The target is a fimbrial protein from Gammaproteobacteria.

Target sequence: MSFHGTLVAPPCTISNGKTIDVVFGNNLGVNKIDGNNYKQPVNYTVECEAGYSANSLAITVDTTVPTAFDGSAVNTDKTGLGIRILVEGQPVTFAQRRAVVNPASPPKIEAVPVQDPAVKLEVGAFEATMTLRADYM

Starting nanobody, numbered sequentially along the chain: QVQLQESGGGLVQAGGSLRLSCAASGNISSINAFGWYRQAPGKEREFVAGIEKKYGVVADSVKGRFTISRDNAKNTVYLQMNSLKPEDTAVYYCAALGKTVRQIYWGQGTQVTVSS

In silico complex, binder last:
């Protein structure tokens, strides 16, 4: 007897496969970056094929390397600056699956700047990247 | 596009060592960061170690046993795994963030098995 199968992603997409921009603006005060100020929503949508049952759908938040000073933060291109990710108000565990009960009302995701207390932040623009990925529970 | 090739996995006795490598290739100008994740059977994928520029981060569960380093000329990241335990058994995945195309690339994984 042999077993056959192909592993596939759920028949759902995140924001129709488009990049989600989160803008913090140009006027962030370094002394006000404290993990609470400047919090922004991550506005995204989940689009599933008709007839798909969402009771097996999950979402993960992926990053290459979390910051050394905050394990729930993605690194930015600015030394000492991270972006903490909150899922339903709680700091994220990267790569951990979170169930999506209703794709039309997916888990709330927020982003908030954080800083390494050992590093003096320099003024200037910054960028960061993370991935939202659909998965099976 | 960028391709990641992991190598160095295998079977090792508890207390032993392995060195994983992950080489990035394709049309890249530079790699901003590398990371290692692992997934044991029946468990979630979890962060193990990562490196951006010259700063490395390791997960608490492997601190003192695993060391990460990179060779920028070769676009390669290394994971030195010492004092291996059976609970380190997993498929180990490489991740890379390209500087120009800010997208995360994943490898196909390499199996590490630690026998008691």
């Amino acid at each position: 007897m042999s077993f056959h199968g192909t592993l596939v992603a759920p028949p759902c997409t995140i924001s129709n496969g488009k990049t989600i921009d989160v803008v913090f603006g140009n006027n962030l005060g370094v002394n006000k970056i404290d993990g609470n100020n400047y919090k922004q929503p991550v506005n995204y949508t989940v689009e599933c094929e008709a007839g798909y049952s969402a009771n097996s759908l999950a979402i993960t938040v992926d990053t290459t390397v979390p910051t050394a000073f905050d394990g729930s933060a993605v690194n930015t291109d600015k030394t000492g600056l991270g972006i903490r990710i909150l899922v339903e108000g709680q700091p994220v565990t990267f790569a951990q699956r979170r169930a999506v009960v209703n794709p039309a009302s997916p888990p709330k995701i927020e982003a908030v700047p954080v800083q390494d207390p050992a590093v003096k932040l320099e003024v200037g623009a910054f960028e960061a990247t993370m991935t939202l990925r659909a998965d099976y529970m | 596009q960028v391709q990641l090739q992991e190598s160095g996995g295998g079977l090792v006795q508890a207390g032993g060592s392995l060195r994983l490598s992950c080489a990035a290739s394709g049309n890249i100008s530079s790699i901003n960061a590398f990371g290692w994740y692992r997934q044991a059977p029946g468990k979630e994928r979890e962060f193990v170690a990562g490196i951006e520029k010259k700063y490395g981060v390791v997960a608490d569960s492997v601190k003192g046993r695993f060391t990460i380093s990179r060779d920028n000329a070769k676009n390669t990241v290394y994971l030195q795994m010492n004092s291996l335990k059976p609970e380190d058994t997993a498929v180990y995945y490489c991740a890379a963030l390209g500087k120009t195309v800010r997208q995360i690339y994943w490898g196909q994984g390499t199996q590490v098995t630690v026998s008691s």

All structures and binding outcomes here come from computation, not from experiment.

What does p.Val57Thr do to the starting nanobody?

Predicted affinity is much lower, and the binder cannot be placed with confidence. Val57, in CDR2, rests against target Val65 and Ala68. Threonine has a similar shape but trades a methyl for a hydroxyl, which probably suits this nonpolar patch poorly.

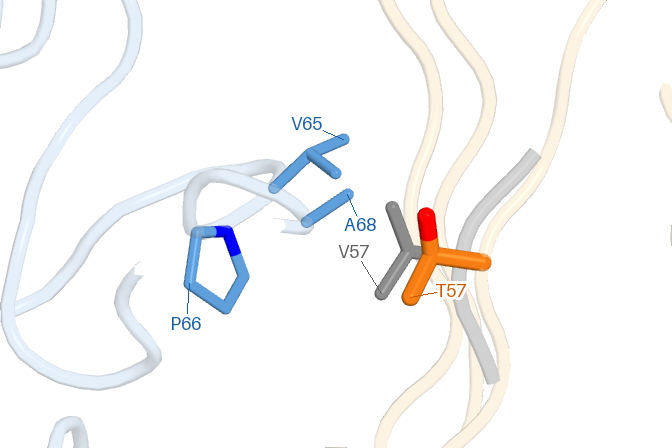
Replacement p.Val57Thr is overlaid on the earlier pose near target Val65, Pro66 and Ala68, with the old side chain gray, the new one orange and target residues blue. Only one of the repeated predictions is pictured each time, with dashes for its possible hydrogen bonds; the discussion ignores those that don't recur across predictions.

How does the starting design fare with p.Gly35Asp + p.Glu52Ser + p.Ile104Leu?

It has far lower predicted affinity and no dependable pose. Originally, Gly35 in CDR1 grazes target Thr64, Glu52 in CDR2 grazes target Asn75, and Ile104 in CDR3 lies against target Asp62 and Thr63. Burying a charge at position 35 could be costly, but the three effects cannot be separated.

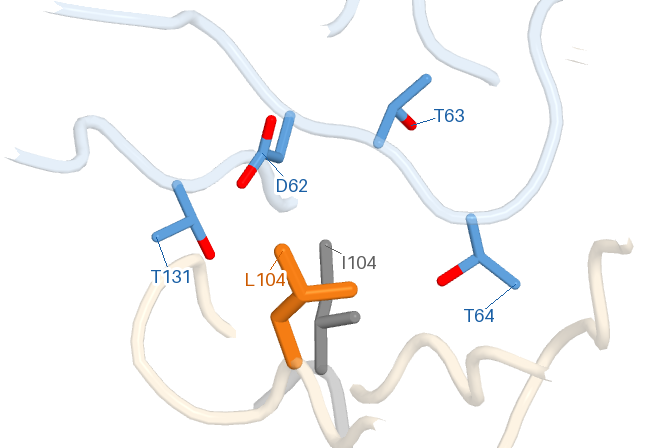
Replacement p.Ile104Leu is overlaid on the earlier pose beside target Asp62, Thr63, Thr64 and Thr131.

What comes of p.Glu52Gln + p.Lys54Thr + p.Leu97Phe?

Predicted affinity falls far below that of the start, and the placement is uncertain. Binder Leu97, in CDR3, meets target Thr129, where a rigid ring might fit less well. However, the design also removes two CDR2 charges, including that of Lys54, which has no stable target contact.

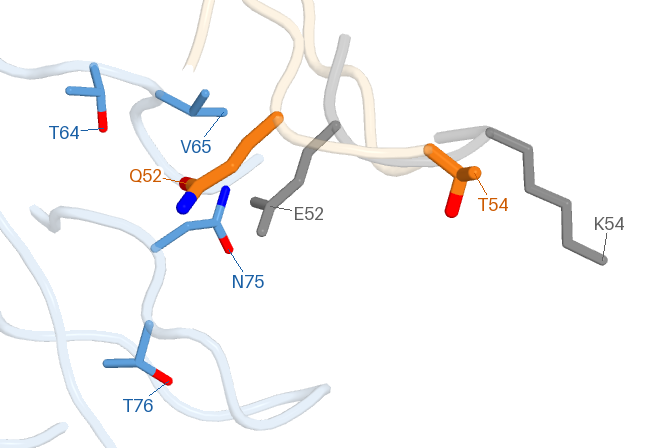
Replacements p.Glu52Gln + p.Lys54Thr appear with target Thr64, Val65, Asn75 and Thr76.

And p.Glu52Gln alone?

Again predicted affinity is much lower, with no reliable pose. Glutamine keeps the length of glutamate while dropping its charge. The faint original contact with target Asn75 does not explain so large a loss.

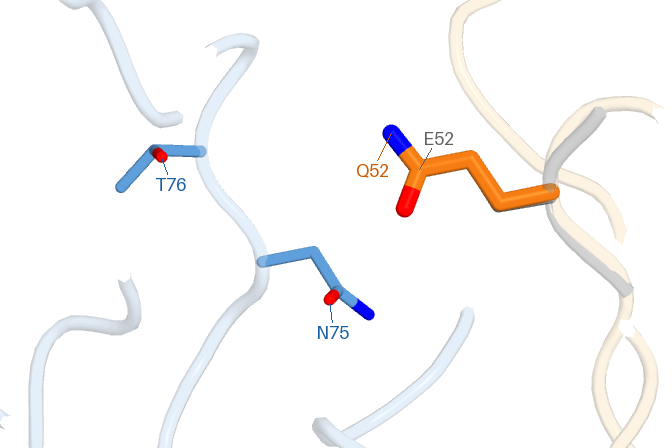
Replacement p.Glu52Gln is overlaid on the earlier pose near target Asn75 and Thr76.

What happens with p.Ile104Met?

Predicted affinity is higher, making this the best design so far. Methionine keeps isoleucine's contacts with target Asp62 and Thr63 and also reaches Thr64. Its longer, unbranched side chain probably follows this surface more closely. Met104 is carried forward.

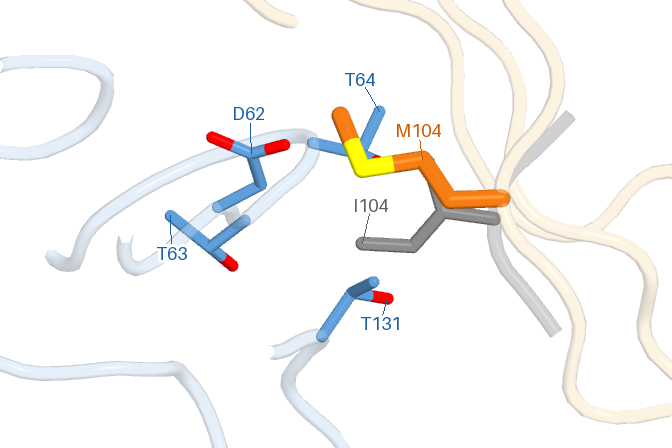
Replacement p.Ile104Met is shown with target Asp62, Thr63, Thr64 and Thr131.

What is the effect of adding p.Gly35Gln?

Compared with the Met104 design, predicted affinity is far lower, and no convincing complex emerges. Gly35 only brushes target Thr64, but glycine has no side chain, so light contact need not mean spare room. Glutamine may crowd the interface or disturb the nanobody's fold.

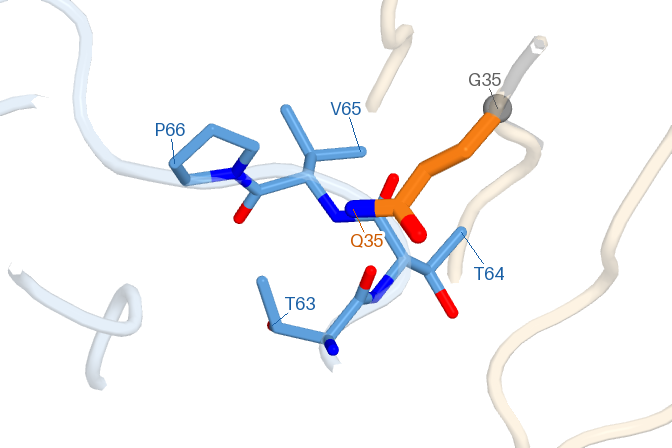
Replacement p.Gly35Gln is overlaid on the earlier pose near target Thr63, Thr64, Val65 and Pro66.

Where does p.Gly35Tyr + p.Gly50Leu + p.Ile51Gln lead?

It leads to much lower predicted affinity and an unresolved pose. Gly50 and Ile51, in CDR2, both skim target Val65, while Gly35 skims target Thr64. Enlarging two glycines could obstruct this loop, and glutamine adds polarity where isoleucine was. Any of these could contribute.

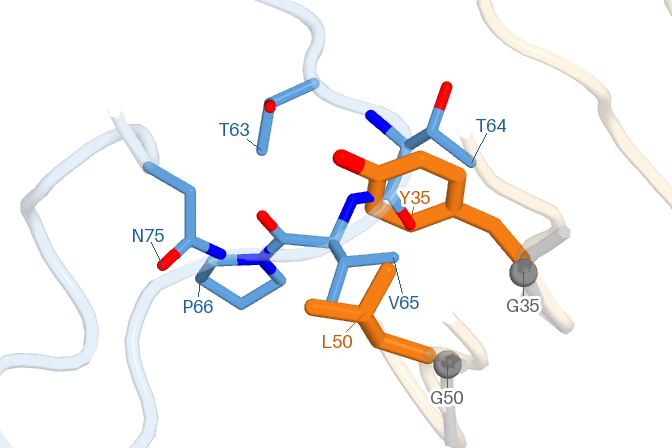
Replacements p.Gly35Tyr + p.Gly50Leu are overlaid on the earlier pose near target Thr63 to Pro66 and Asn75.

How about p.Gly35Thr + p.Gly50Tyr + p.Leu97Asn?

Predicted affinity is sharply lower, and the binder's position is in doubt. The same two glycines gain side chains, while binder Leu97, now lightly touching target Thr64 and Thr129, becomes polar. Crowding is again plausible, though unproven.

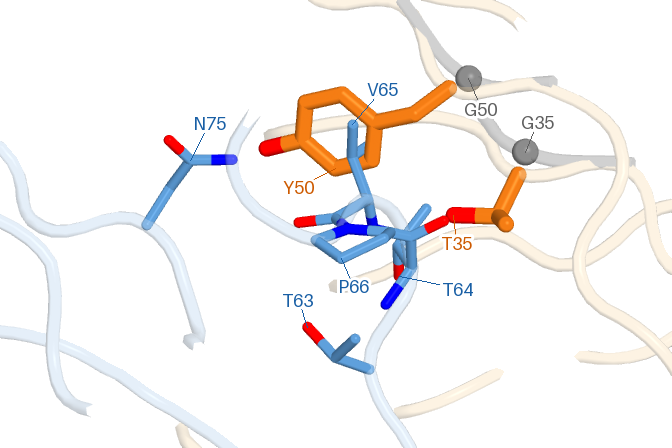
Replacements p.Gly35Thr + p.Gly50Tyr are overlaid on the earlier pose near target Thr63 to Pro66 and Asn75.

What does p.Phe34Tyr change?

One added hydroxyl brings much lower predicted affinity and leaves no trustworthy pose. Phe34, in CDR1, makes only glancing contact with target Thr64 and Val65. This position usually points into a nanobody's core, so the cost may be internal. Met104 remains the only replacement kept.

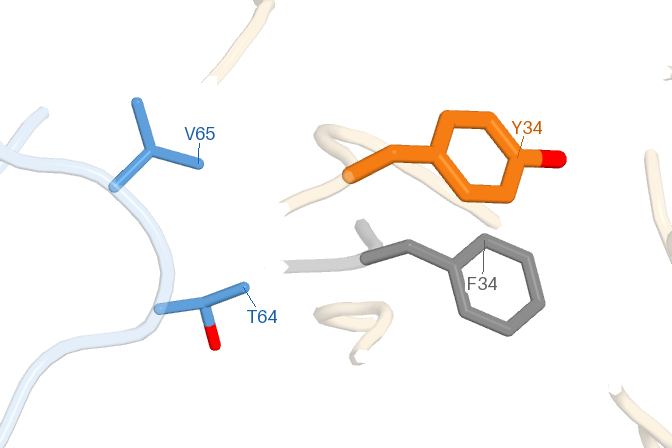
Replacement p.Phe34Tyr appears beside target Thr64 and Val65.

What follows from p.Ala33Ser + p.Lys53Gly + p.Gly56Ser?

Higher predicted affinity follows, and all three join Met104 in the best design so far. In CDR1, Ala33 simply rested on target Thr64, whereas Ser33 hydrogen bonds to it. Positions 53 and 56 hold no lasting target contact before or after, yet their CDR2 neighbors shift. Binder Glu52 and Tyr55 now press against target Val65, which binder Val57 leaves, and Tyr55 gains a hydrogen bond to the target's Pro66 backbone. Moving a glycine may let the loop resettle, but no single replacement can take the credit.

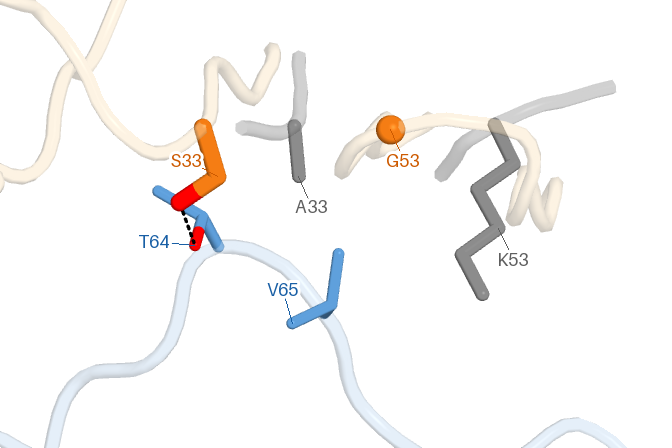
Replacements p.Ala33Ser + p.Lys53Gly are shown with target Thr64 and Val65.

How does this design respond to p.Ser33Gln + p.Gly35Ser + p.Arg102Asn?

Its predicted affinity is far lower, and the docking is unreliable. Glutamine may be too long to reproduce Ser33's hydrogen bond with target Thr64, and Gly35 gains a side chain nearby. In CDR3, Arg102 had a salt bridge with target Glu127 and leaned on Thr129. Neutral asparagine cannot supply that charge pairing.

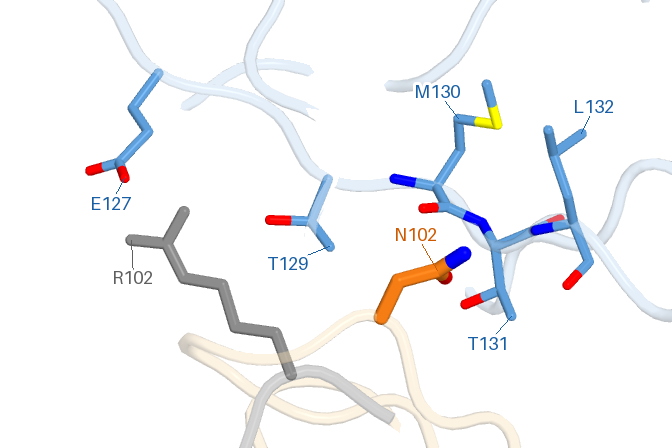
Replacement p.Arg102Asn is overlaid on the earlier pose near target Glu127 and Thr129 to Leu132.

What results from p.Gly50Met + p.Tyr55Asn + p.Met104Gln?

The result is much lower predicted affinity, without a credible pose. Binder Tyr55 had covered target Val65 and Asn75 and hydrogen bonded to the backbone of Pro66 and Ala68. Binder Met104 had spanned target Asp62 to Thr64 and Thr131. Asparagine lacks the ring's reach, glutamine is more polar than methionine, and Met50 adds bulk, so several causes are possible.

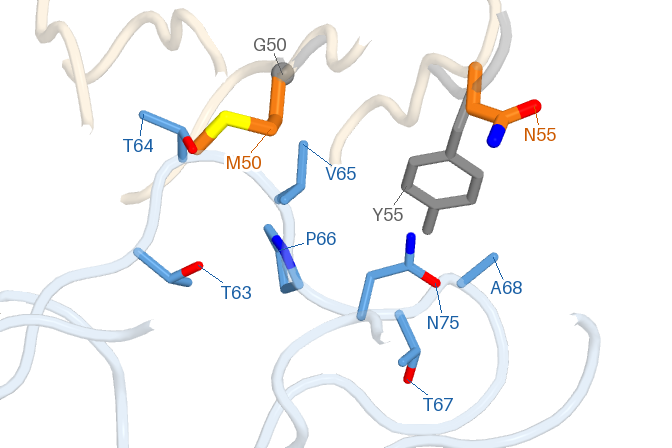
Replacements p.Gly50Met + p.Tyr55Asn are overlaid on the earlier pose near target Thr63 to Ala68 and Asn75.

What does p.Gly50Phe do by itself?

Predicted affinity is far lower here too, and the pose is doubtful. Gly50 sits just within reach of target Thr64 and Val65. Together with the leucine, tyrosine and methionine designs, this suggests there is no room for a large side chain.

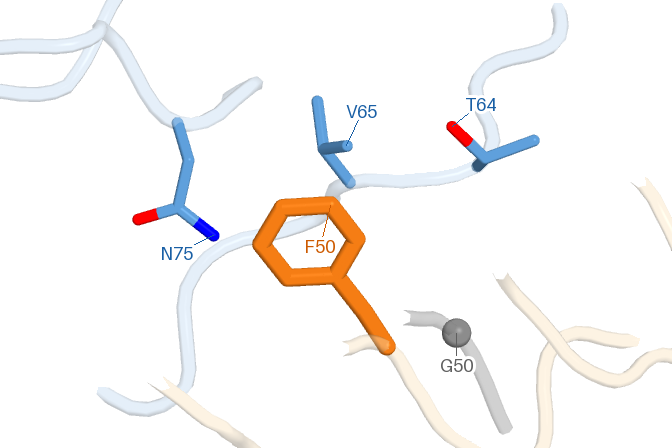
Replacement p.Gly50Phe appears with target Thr64, Val65 and Asn75.

What is the outcome of p.Ile28Phe + p.Glu52Gln + p.Gly98Phe?

Predicted affinity is higher, and the best design so far takes on all three. Glu52 lay against target Val65, while Gln52 hydrogen bonds to target Asn75, a natural pairing of amides. Positions 28 in CDR1 and 98 in CDR3 have no persistent target contact before or after. The gain comes despite losing binder Tyr55's bond to target Pro66 and binder Arg102's contact with target Thr129. Since Gln52 alone sharply lowered predicted affinity in the starting design, its effect appears to depend on the surrounding sequence.

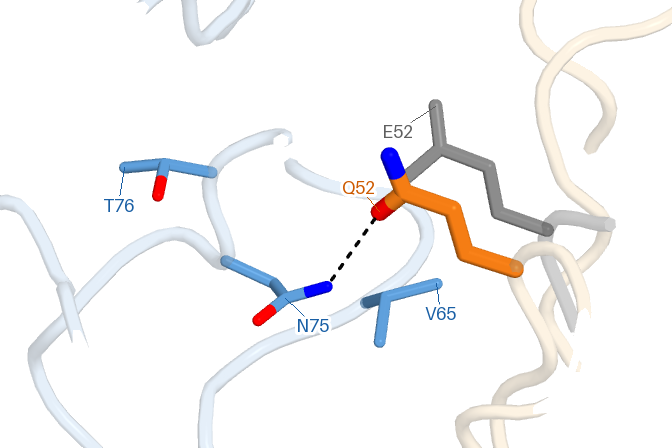
Replacement p.Glu52Gln is shown with target Val65, Asn75 and Thr76.

How does p.Ile51Val compare?

Predicted affinity is essentially unchanged. Both side chains are branched and nonpolar, and both just brush target Val65, so the missing carbon seems to matter little. Ile51 stays.

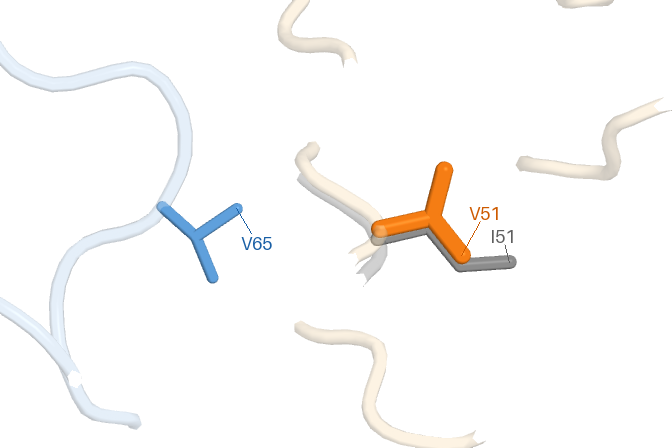
Replacement p.Ile51Val appears beside target Val65.

What about p.Ser33Thr + p.Tyr55Phe + p.Val57Ile?

This design has much lower predicted affinity. Thr33 preserves the hydrogen bond to target Thr64, and Ile57 meets target Ala68 as valine did. Phe55, lacking the hydroxyl, rests on target Ala68 but loses the bond to its backbone and the contacts with Val65 and Asn75. That makes position 55 the likeliest cause, although it is not tested alone.

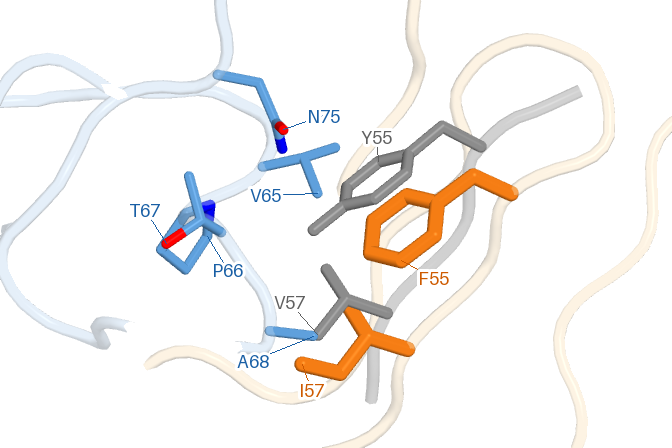
Replacements p.Tyr55Phe + p.Val57Ile are shown with target Val65 to Ala68 and Asn75.

The best design overall carries p.Ile28Phe + p.Ala33Ser + p.Glu52Gln + p.Lys53Gly + p.Gly56Ser + p.Gly98Phe + p.Ile104Met. Its predicted affinity is far higher than at the start, and its interface is modelled with confidence.

Final sequence: QVQLQESGGGLVQAGGSLRLSCAASGNFSSINSFGWYRQAPGKEREFVAGIQGKYSVVADSVKGRFTISRDNAKNTVYLQMNSLKPEDTAVYYCAALFKTVRQMYWGQGTQVTVSS

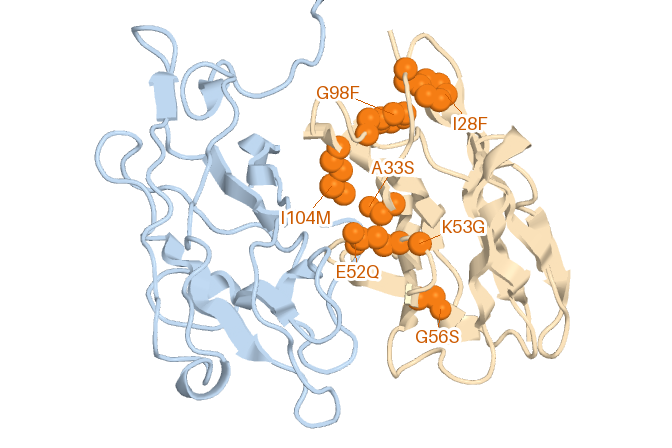
The whole final complex has the target in pale blue, the binder in pale orange and the side chains that differ from the start as orange spheres.

What does this target want from a binder?

The predictions favor a close fit along target Asp62 to Ala68. Flexible, nonpolar Met104 covers target Asp62 to Thr64, and small Ser33 offers Thr64 a hydroxyl. Binder Tyr55 supplies a ring for target Val65 and Asn75 and a hydrogen bond to the Ala68 backbone, beside nonpolar binder Val57. In this setting, binder Gln52 also bonds to target Asn75. In CDR3, Leu97 meets target Thr129, and positive Arg102 now pairs with target Asp21.

The framework contributes too, though it is never varied. Binder Tyr37 bonds to the target's Thr63 backbone and touches Ala95, binder Phe47 and Trp106 cover target Pro66 and Asp62 respectively, and binder Glu44 forms a salt bridge with target Arg97. Binder Arg45 remains near the like charge of target Arg133.

The predictions disfavor enlarging binder Gly35 or Gly50 and adding a hydroxyl at binder position 34 or 57. Less directly, they also argue against giving up Tyr55.